# Mutations at the interface of a nanobody and a membrane-anchored ubiquitin-fold protein

The target was a membrane-anchored ubiquitin-fold protein from vascular plants: MAAAGQELLELKFRLSDGSDIGPYKYAPATTIATLKESIIAQWPQEKENGPKSVNDMKLINAGKVLENNKTLSESRVPVGELPGGVITMHVVVRPPSTDKGGEKHPSDSSKHNKCSCSIL

The starting binder was a nanobody (VHH): QVQLVESGGGSVQAGGSLRLSCAASGYTSSLKIMGWFRQAPGKEREGVAALLTSAGLTYYADSVKGRFTVSLDNAKNTVYLQMNSLKPEDTALYYCAATSKVGRFYRWPESDLYWGQGTQVTVSA

Predicted structure:
């Protein structure tokens, strides 16, 4: 029954410098918040200023900003329509250490604390 | 708040297999990354494998790719490390680790980081 319509979406995440994270496969029931967590976990080693939380980034698909609490299905990301199709989403990360910007999208979470990013 | 208990270490001949287990208890619903580190005598502790609990994504150090598999049993809050084709250079004290913060697989957060006591793996030639 795996072929009947519970097929995975293959997603690739394009960063602002044109590099990609992925592709990886996700179930349609995966939330946008979970996608953002996976992007944080996979953030390239050579880049210093990655997002620290799901609130530090926007995901954009087909010109629309995706909402954290919705699933891929609820966000109307196409499923299984083209064999081998990879869906590219764009990642916009709030600038690091600039939580004084007053921007409504990223600034709410950045007013708390700066925190150390990951260790090896 | 979170306790990690490893088991499954031991001695094995090169080419053999071992499976490590790490049972988590306490506030386990908050854990975002679980995985394994190791430290050989005279060397720095290094990451071996990790898993993002929400998406099931995995990460492996280059030295173990294709030989080791990390997996999670959500019902038991237990992470496993299946180690195949073991080599003498895999000899080390293996630590389970977990964190409640999302961070990069190869650069875990320094806060909210929990460690087990370690289990010894010895691979003889």
């Amino acid at each position: 029954m795996a072929a009947a319509g519970q097929e995975l979406l293959e997603l690739k995440f394009r960063l602002s410098d044109g590099s990609d994270i992925g592709p990886y496969k996700y179930a349609p029931a995966t939330t946008i918040a979970t996608l953002k967590e996976s992007i944080i976990a996979q953030w390239p080693q050579e880049k210093e200023n990655g997002p620290k939380s799901v609130n530090d980034m926007k995901l954009i698909n087909a010109g629309k900003v995706l909402e954290n609490n919705k699933t891929l299905s609820e966000s109307r990301v196409p499923v299984g329509e083209l064999p081998g199709g990879v869906i590219t989403m764009h990642v916009v990360v709030r600038p690091p250490s600039t939580d004084k910007g007053g921007e409504k999208h990223p600034s709410d979470s950045s007013k708390h604390n700066k925190c150390s990013c990951s260790i090896l | 708040q979170v306790q990690l208990v490893e088991s499954g270490g031991g001695s094995v001949q090169a080419g053999g297999s071992l499976r490590l287990s790490c049972a988590a208890s306490g506030y386990t619903s908050s854990l975002k990354i679980m995985g394994w580190f190791r430290q050989a005598p005279g060397k720095e502790r290094e990451g071996v494998a990790a898993l993002l609990t929400s998406a099931g994504l995995t990460y492996y150090a280059d030295s173990v790719k294709g030989r080791f598999t990390v997996s999670l049993d959500n019902a038991k809050n237990t992470v496993y490390l299946q180690m195949n084709s073991l080599k003498p250079e895999d000899t080390a004290l293996y630590y389970c680790a977990a964190t409640s913060k999302v961070g990069r697989f190869y650069r875990w957060p320094e806060s909210d980081l929990y460690w087990g006591q370690g289990t010894q793996v010895t691979v003889s030639a």

The site comprised a target helix bearing Thr34, Glu37, Ser38, Ile40, Ala41 and Gln42, flanked by strand residues Tyr24 and Tyr26 and a loop from Trp43 to Lys52. Numbering is sequential along each chain and follows no antibody scheme. All structures and binding effects were computed, not measured. Each mutant was built on the baseline, the best design so far, and only improvements were carried forward.

## Val102 to Glu, Arg104 to Lys and Pro109 to Ala

In the binder's CDR3, Val102 lay against target Glu37 and Ile40, Arg104 engaged target Trp43 and the loop backbone, and Pro109 made no stable contact. The mutant was predicted to perform far worse than the baseline. It could not be placed reliably, so repulsion between the new glutamate and target Glu37 remained a conjecture.

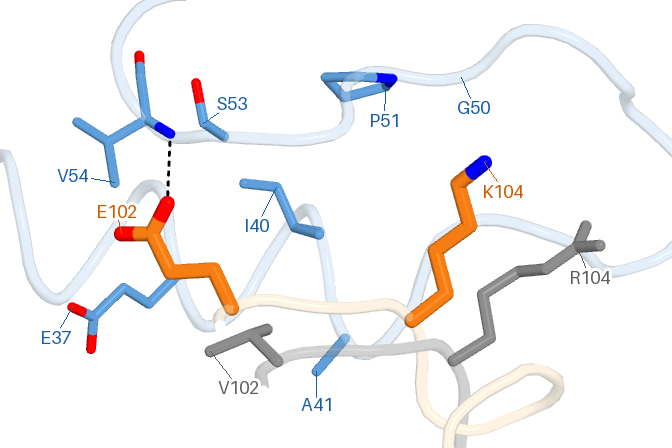
Arg104 to Lys and Val102 to Glu, with old side chains gray, new ones orange, and target residues, including Glu37 and Ile40, blue. Only one of the repeated predictions is pictured each time, with dashes for its possible hydrogen bonds; a bond that most other predictions lack is treated as absent in the text.

## Glu110 to Asp

Binder Glu110, in CDR3, had no persistent target partner. Shortening it to aspartate raised the predicted affinity, and this mutant became the baseline. The pose shifted, but Asp110 also lacked a partner, leaving the gain unexplained.

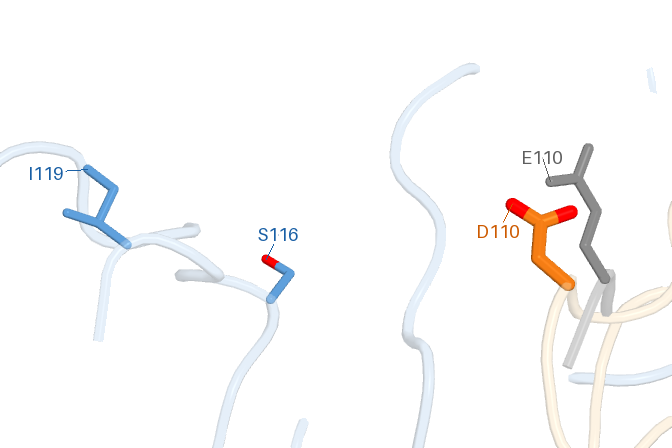
Glu110 to Asp, with target Ser116 and Ile119.

## Leu57 to Val

In CDR2, Leu57 rested on target Tyr24 and Gln42. Upon mutation to valine, the complex was predicted to form more readily, and the change was kept. Val57 added target Tyr26 to those contacts, the binder's Gly56 backbone hydrogen-bonded to target Tyr24, and binder Phe105 met target Gln42. The shorter side chain probably let CDR2 settle against the strand.

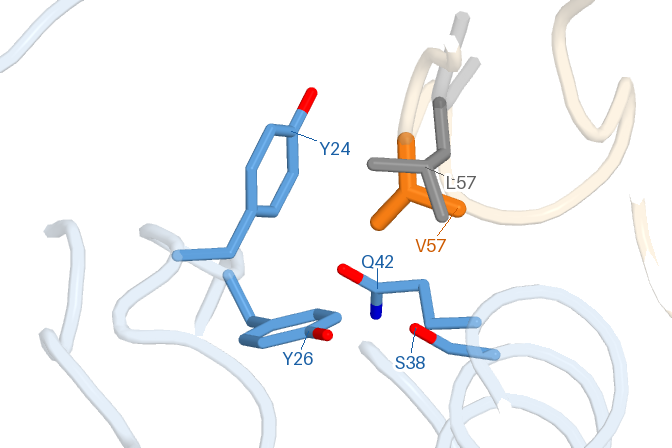
Leu57 to Val, with target Tyr24, Tyr26 and Gln42.

## Leu52 to Pro, Ala55 to Val and Phe105 to Asn

Binder Leu52 touched target Glu37 and Ser38, Ala55 touched target Tyr26, and Phe105 covered target Ala41 and Gln42. With all three replaced, predicted affinity fell sharply. No dependable pose emerged; proline may have distorted CDR2, or asparagine may have sacrificed aromatic packing.

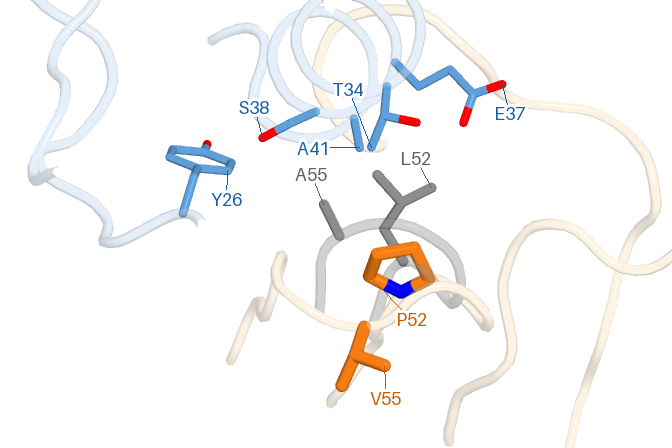
Ala55 to Val and Leu52 to Pro, superimposed on the baseline pose, with target Tyr26, Glu37 and Ser38.

## Gly56 to Ser, Val57 to Ala and Ser100 to Thr

Binder Gly56 bonded to target Tyr24, Val57 contacted target Tyr24, Tyr26 and Gln42, and Ser100 had no regular partner. This mutant performed far worse than the baseline in the predictions. Ser56 bonded instead to the target Lys25 backbone, and Ala57 retained only Gln42. Lost packing on the tyrosines was a plausible cause, though it was not isolated.

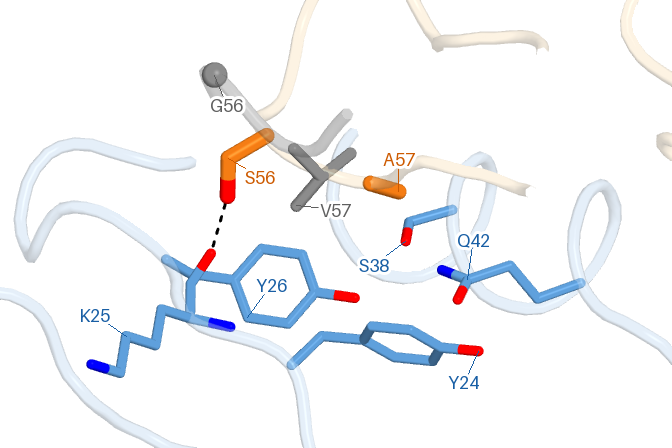
Val57 to Ala and Gly56 to Ser, with target Tyr24, Lys25 and Tyr26.

## Thr53 to Ile, Gly103 to Ser and Tyr106 to Phe

Binder Thr53 made no stable contact, Gly103 grazed target Ile40 and Ala41, and Tyr106 leaned on target Gln45. Together the mutations raised predicted affinity, and all three entered the baseline. Phe106 left Gln45, which binder Tyr59, Arg104 and the Phe105 backbone now engaged. This may have outweighed the loss of a salt bridge between binder Lys32 and target Glu37, but no single mutation could be credited.

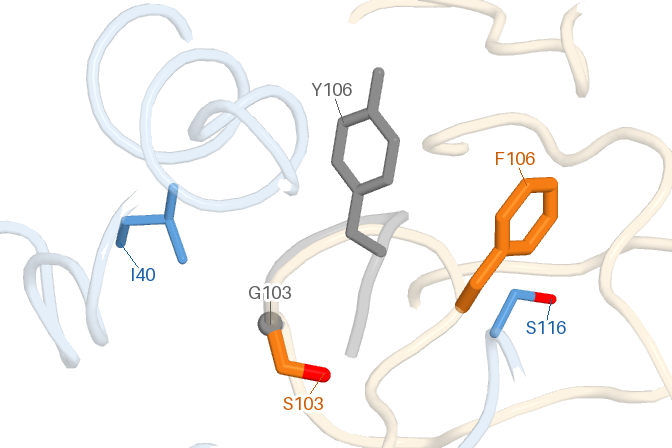
Tyr106 to Phe and Gly103 to Ser, the old binder superimposed on the new pose, with target Ile40 and Ser116.

## Leu52 to Thr

Binder Leu52 packed against target Glu37 and Ser38. Upon mutation to threonine, the modelled complex formed less readily. Thr52 only brushed target Ala41, and binder Ser54 lost its hydrogen bond to Glu37, although the Lys32 salt bridge returned. Leucine's bulk apparently helped seat CDR2 on the helix.

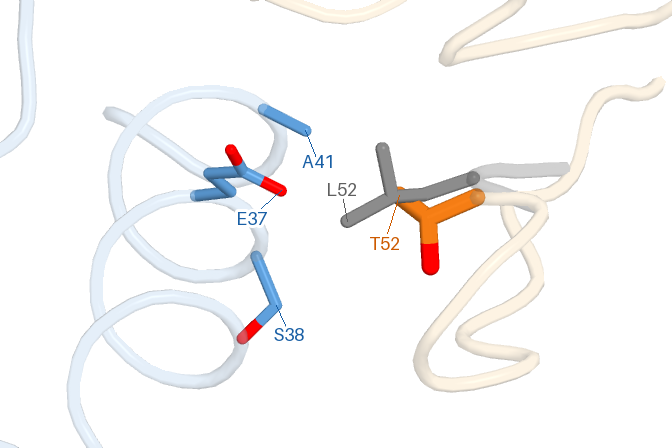
Leu52 to Thr, with target Glu37, Ser38 and Ala41.

## Phe105 to Ile

Binder Phe105 covered target Ala41 and Gln42, while its backbone bonded to target Ala41 and Gln45. With isoleucine there, computed affinity fell steeply. The backbone bonds survived, but the packing disappeared and CDR2 contacts rearranged, suggesting that the ring helped set the pose.

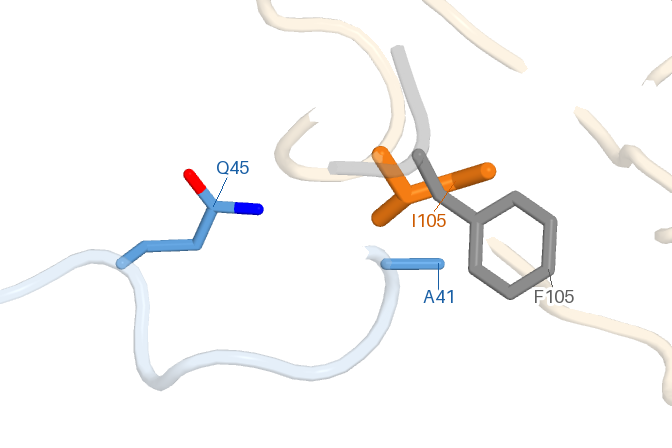
Phe105 to Ile, the old binder superimposed on the new pose, with target Ala41 and Gln45.

## Ala55 to Leu, Arg104 to Tyr and Phe105 to Tyr

Binder Ala55 skimmed target Tyr26, Thr34 and Ser38, while Arg104 held the target loop and Phe105 the helix. The mutant was predicted to fare far worse than the baseline. Leu55 gained packing, but Tyr104 kept only target Trp43, and Tyr105 moved its packing to target Gln45. The new contacts probably could not offset the lost arginine hydrogen bonds and phenylalanine packing.

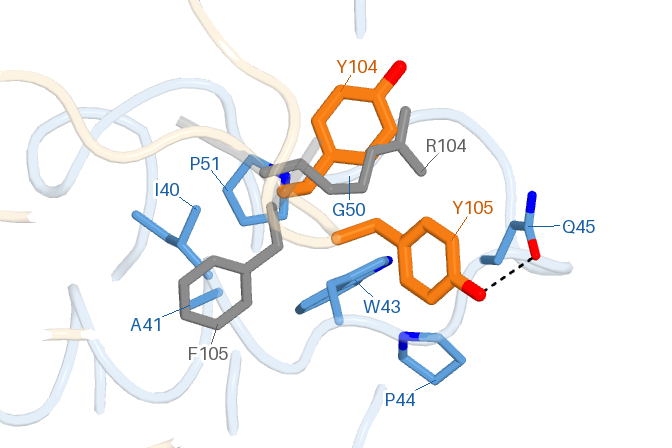
Arg104 to Tyr and Phe105 to Tyr, with target Ala41, Trp43 and Gln45.

## Ser54 to Phe

Binder Ser54 hydrogen-bonded to target Glu37. Phenylalanine lowered predicted affinity relative to the baseline. The ring made only glancing contact with target Thr34, seemingly a poor exchange for a hydroxyl suited to a carboxylate.

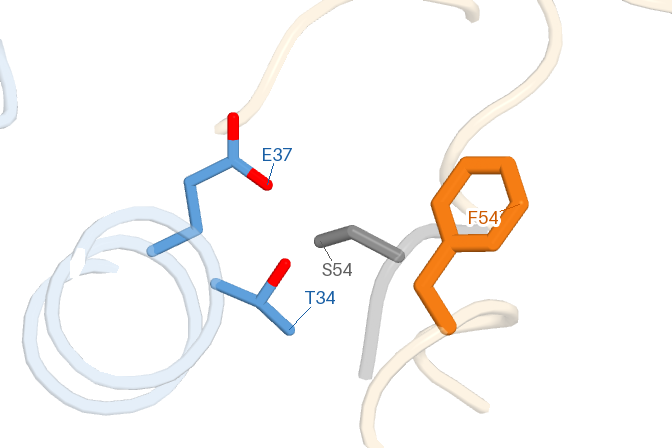
Ser54 to Phe, with target Thr34 and Glu37.

## Arg104 to Phe

Binder Arg104 lay against target Trp43 and Gln45 and hydrogen-bonded to target Asn49 and the Pro44 and Lys47 backbones. Upon mutation to phenylalanine, the complex was expected to form much less readily. The ring packed against target Ile40, Trp43 and Gly50 without those bonds, implying that this loop needed hydrogen-bond donors more than nonpolar surface.

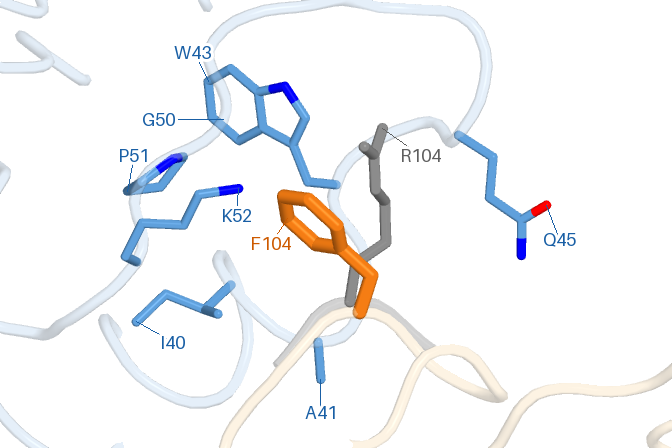
Arg104 to Phe, with target Ile40, Trp43 and Gly50.

## Arg107 to Lys, Trp108 to Thr and Pro109 to Gln

Binder Arg107 bonded to both the backbone and side chain of target Gln45, whereas Trp108 and Pro109 had no lasting contacts. With these mutations, predicted affinity fell greatly. Lys107 packed against Gln45 but kept only the backbone bond, and several CDR2 contacts were lost. A weaker hold on Gln45 or an altered CDR3 shape could have been responsible.

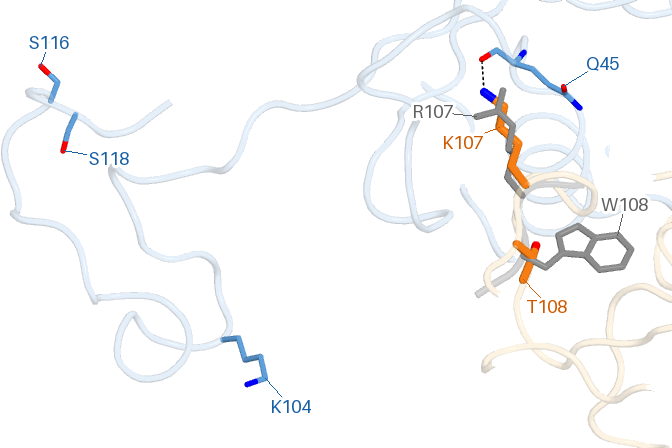
Arg107 to Lys and Trp108 to Thr, with target Gln45, Ser116 and Ser118.

## Pro109 to Ala

Binder Pro109 had no consistent target partner. The alanine mutant was predicted to perform on par with the baseline and was not kept. Ala109 likewise made no stable contact, suggesting that the first mutant had suffered from its changes at 102 or 104, although the baseline then differed.

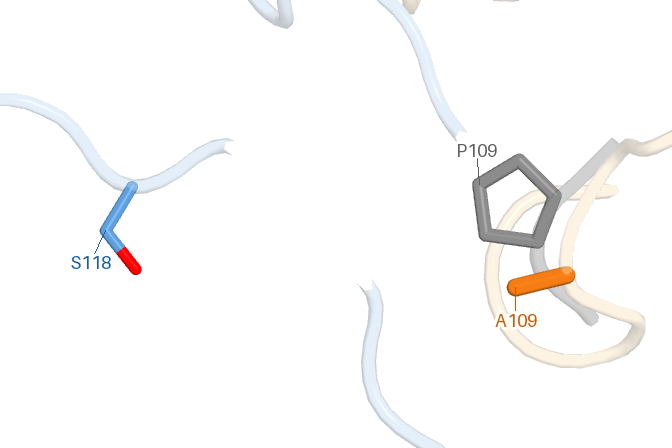
Pro109 to Ala, with target Ser118.

## Val57 to Arg

Binder Val57 sat against target Tyr24, Tyr26 and Gln42. Relative to the baseline, arginine lowered the computed affinity. It kept these partners and bonded to the target Lys25 backbone, but binder Gly56 lost its bond to Tyr24. Like leucine, it may have been too long for a close fit.

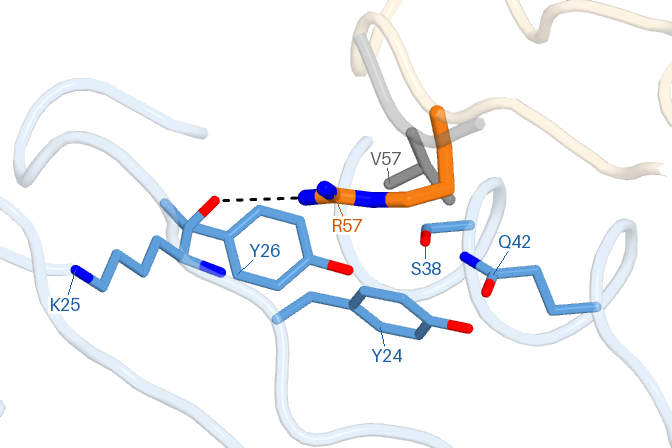
Val57 to Arg, with target Tyr24, Lys25 and Tyr26.

## Ser54 to Ile, Ser103 to Pro and Phe106 to Tyr

Binder Ser54 bonded to target Glu37, Ser103 grazed target Ile40 and Ala41, and Phe106 lacked a stable partner. Upon these mutations, the complex was predicted to form far less readily. No reliable pose was available to explain this, though removing the Ser54 hydroxyl or constraining CDR3 with proline may have contributed.

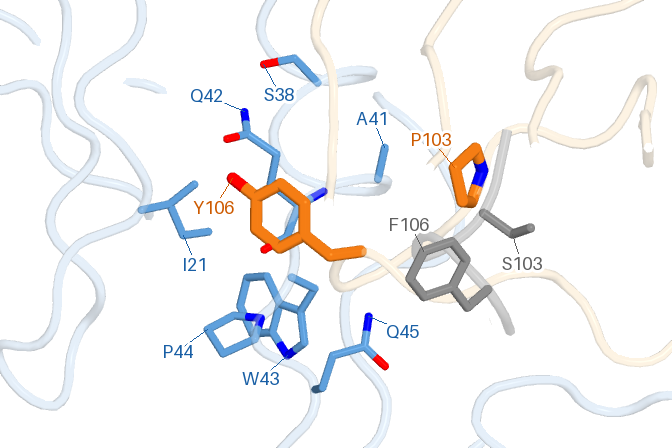
Phe106 to Tyr and Ser103 to Pro, superimposed on the baseline pose, with target Ala41, Gln42 and Gln45.

## Phe105 to Leu

The ring of binder Phe105 spanned target Ala41 and Gln42. When leucine replaced it, predicted affinity fell sharply. Leu105 kept the backbone bonds and Ala41 packing but missed Gln42, and CDR2 shifted. As with isoleucine, hydrophobicity alone seemed unable to replace a flat ring.

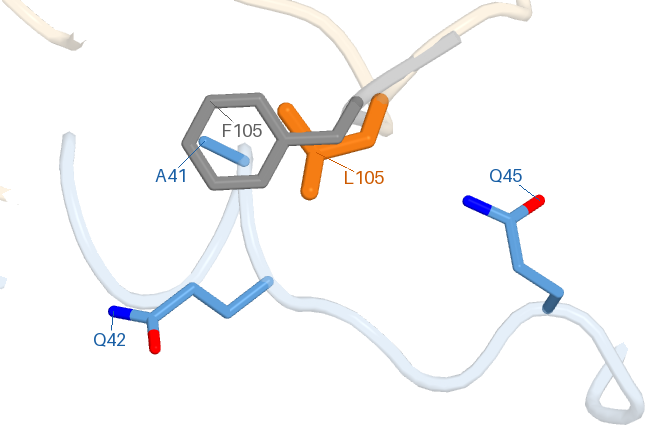
Phe105 to Leu, with target Ala41, Gln42 and Gln45.

## The final design and the target's preferences

The best design combined Thr53 to Ile, Leu57 to Val, Gly103 to Ser, Tyr106 to Phe and Glu110 to Asp. It was predicted to bind far better than the starting nanobody, through a confidently modelled interface.

Its sequence was: QVQLVESGGGSVQAGGSLRLSCAASGYTSSLKIMGWFRQAPGKEREGVAALLISAGVTYYADSVKGRFTVSLDNAKNTVYLQMNSLKPEDTALYYCAATSKVSRFFRWPDSDLYWGQGTQVTVSA

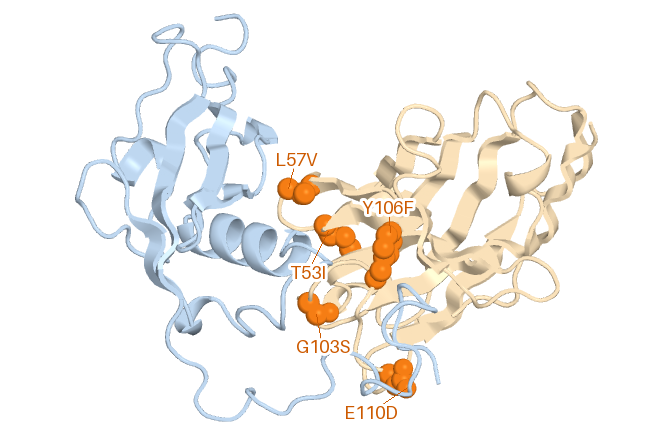
The final complex, with the target pale blue, the binder pale orange and the mutated side chains as orange spheres.

In the binder's CDR3, the predictions favored arginine at 104 to hydrogen-bond to the target loop and phenylalanine at 105 to cover the helix. Binder Val102, against target Ile40, and Arg107, at target Gln45, were supported only by combined mutations. In CDR2, they favored leucine at 52 on the helix, serine at 54 for target Glu37, and a compact valine at 57 against the target tyrosines, with the neighboring Gly56 backbone bond intact.

The predictions disfavored aromatic residues at binder positions 54 and 104, aliphatic ones at 105 and long ones at 57. The salt bridge from binder Lys32 to target Glu37 reappeared in several poorer mutants, and so seemed not worth gaining at the expense of these contacts.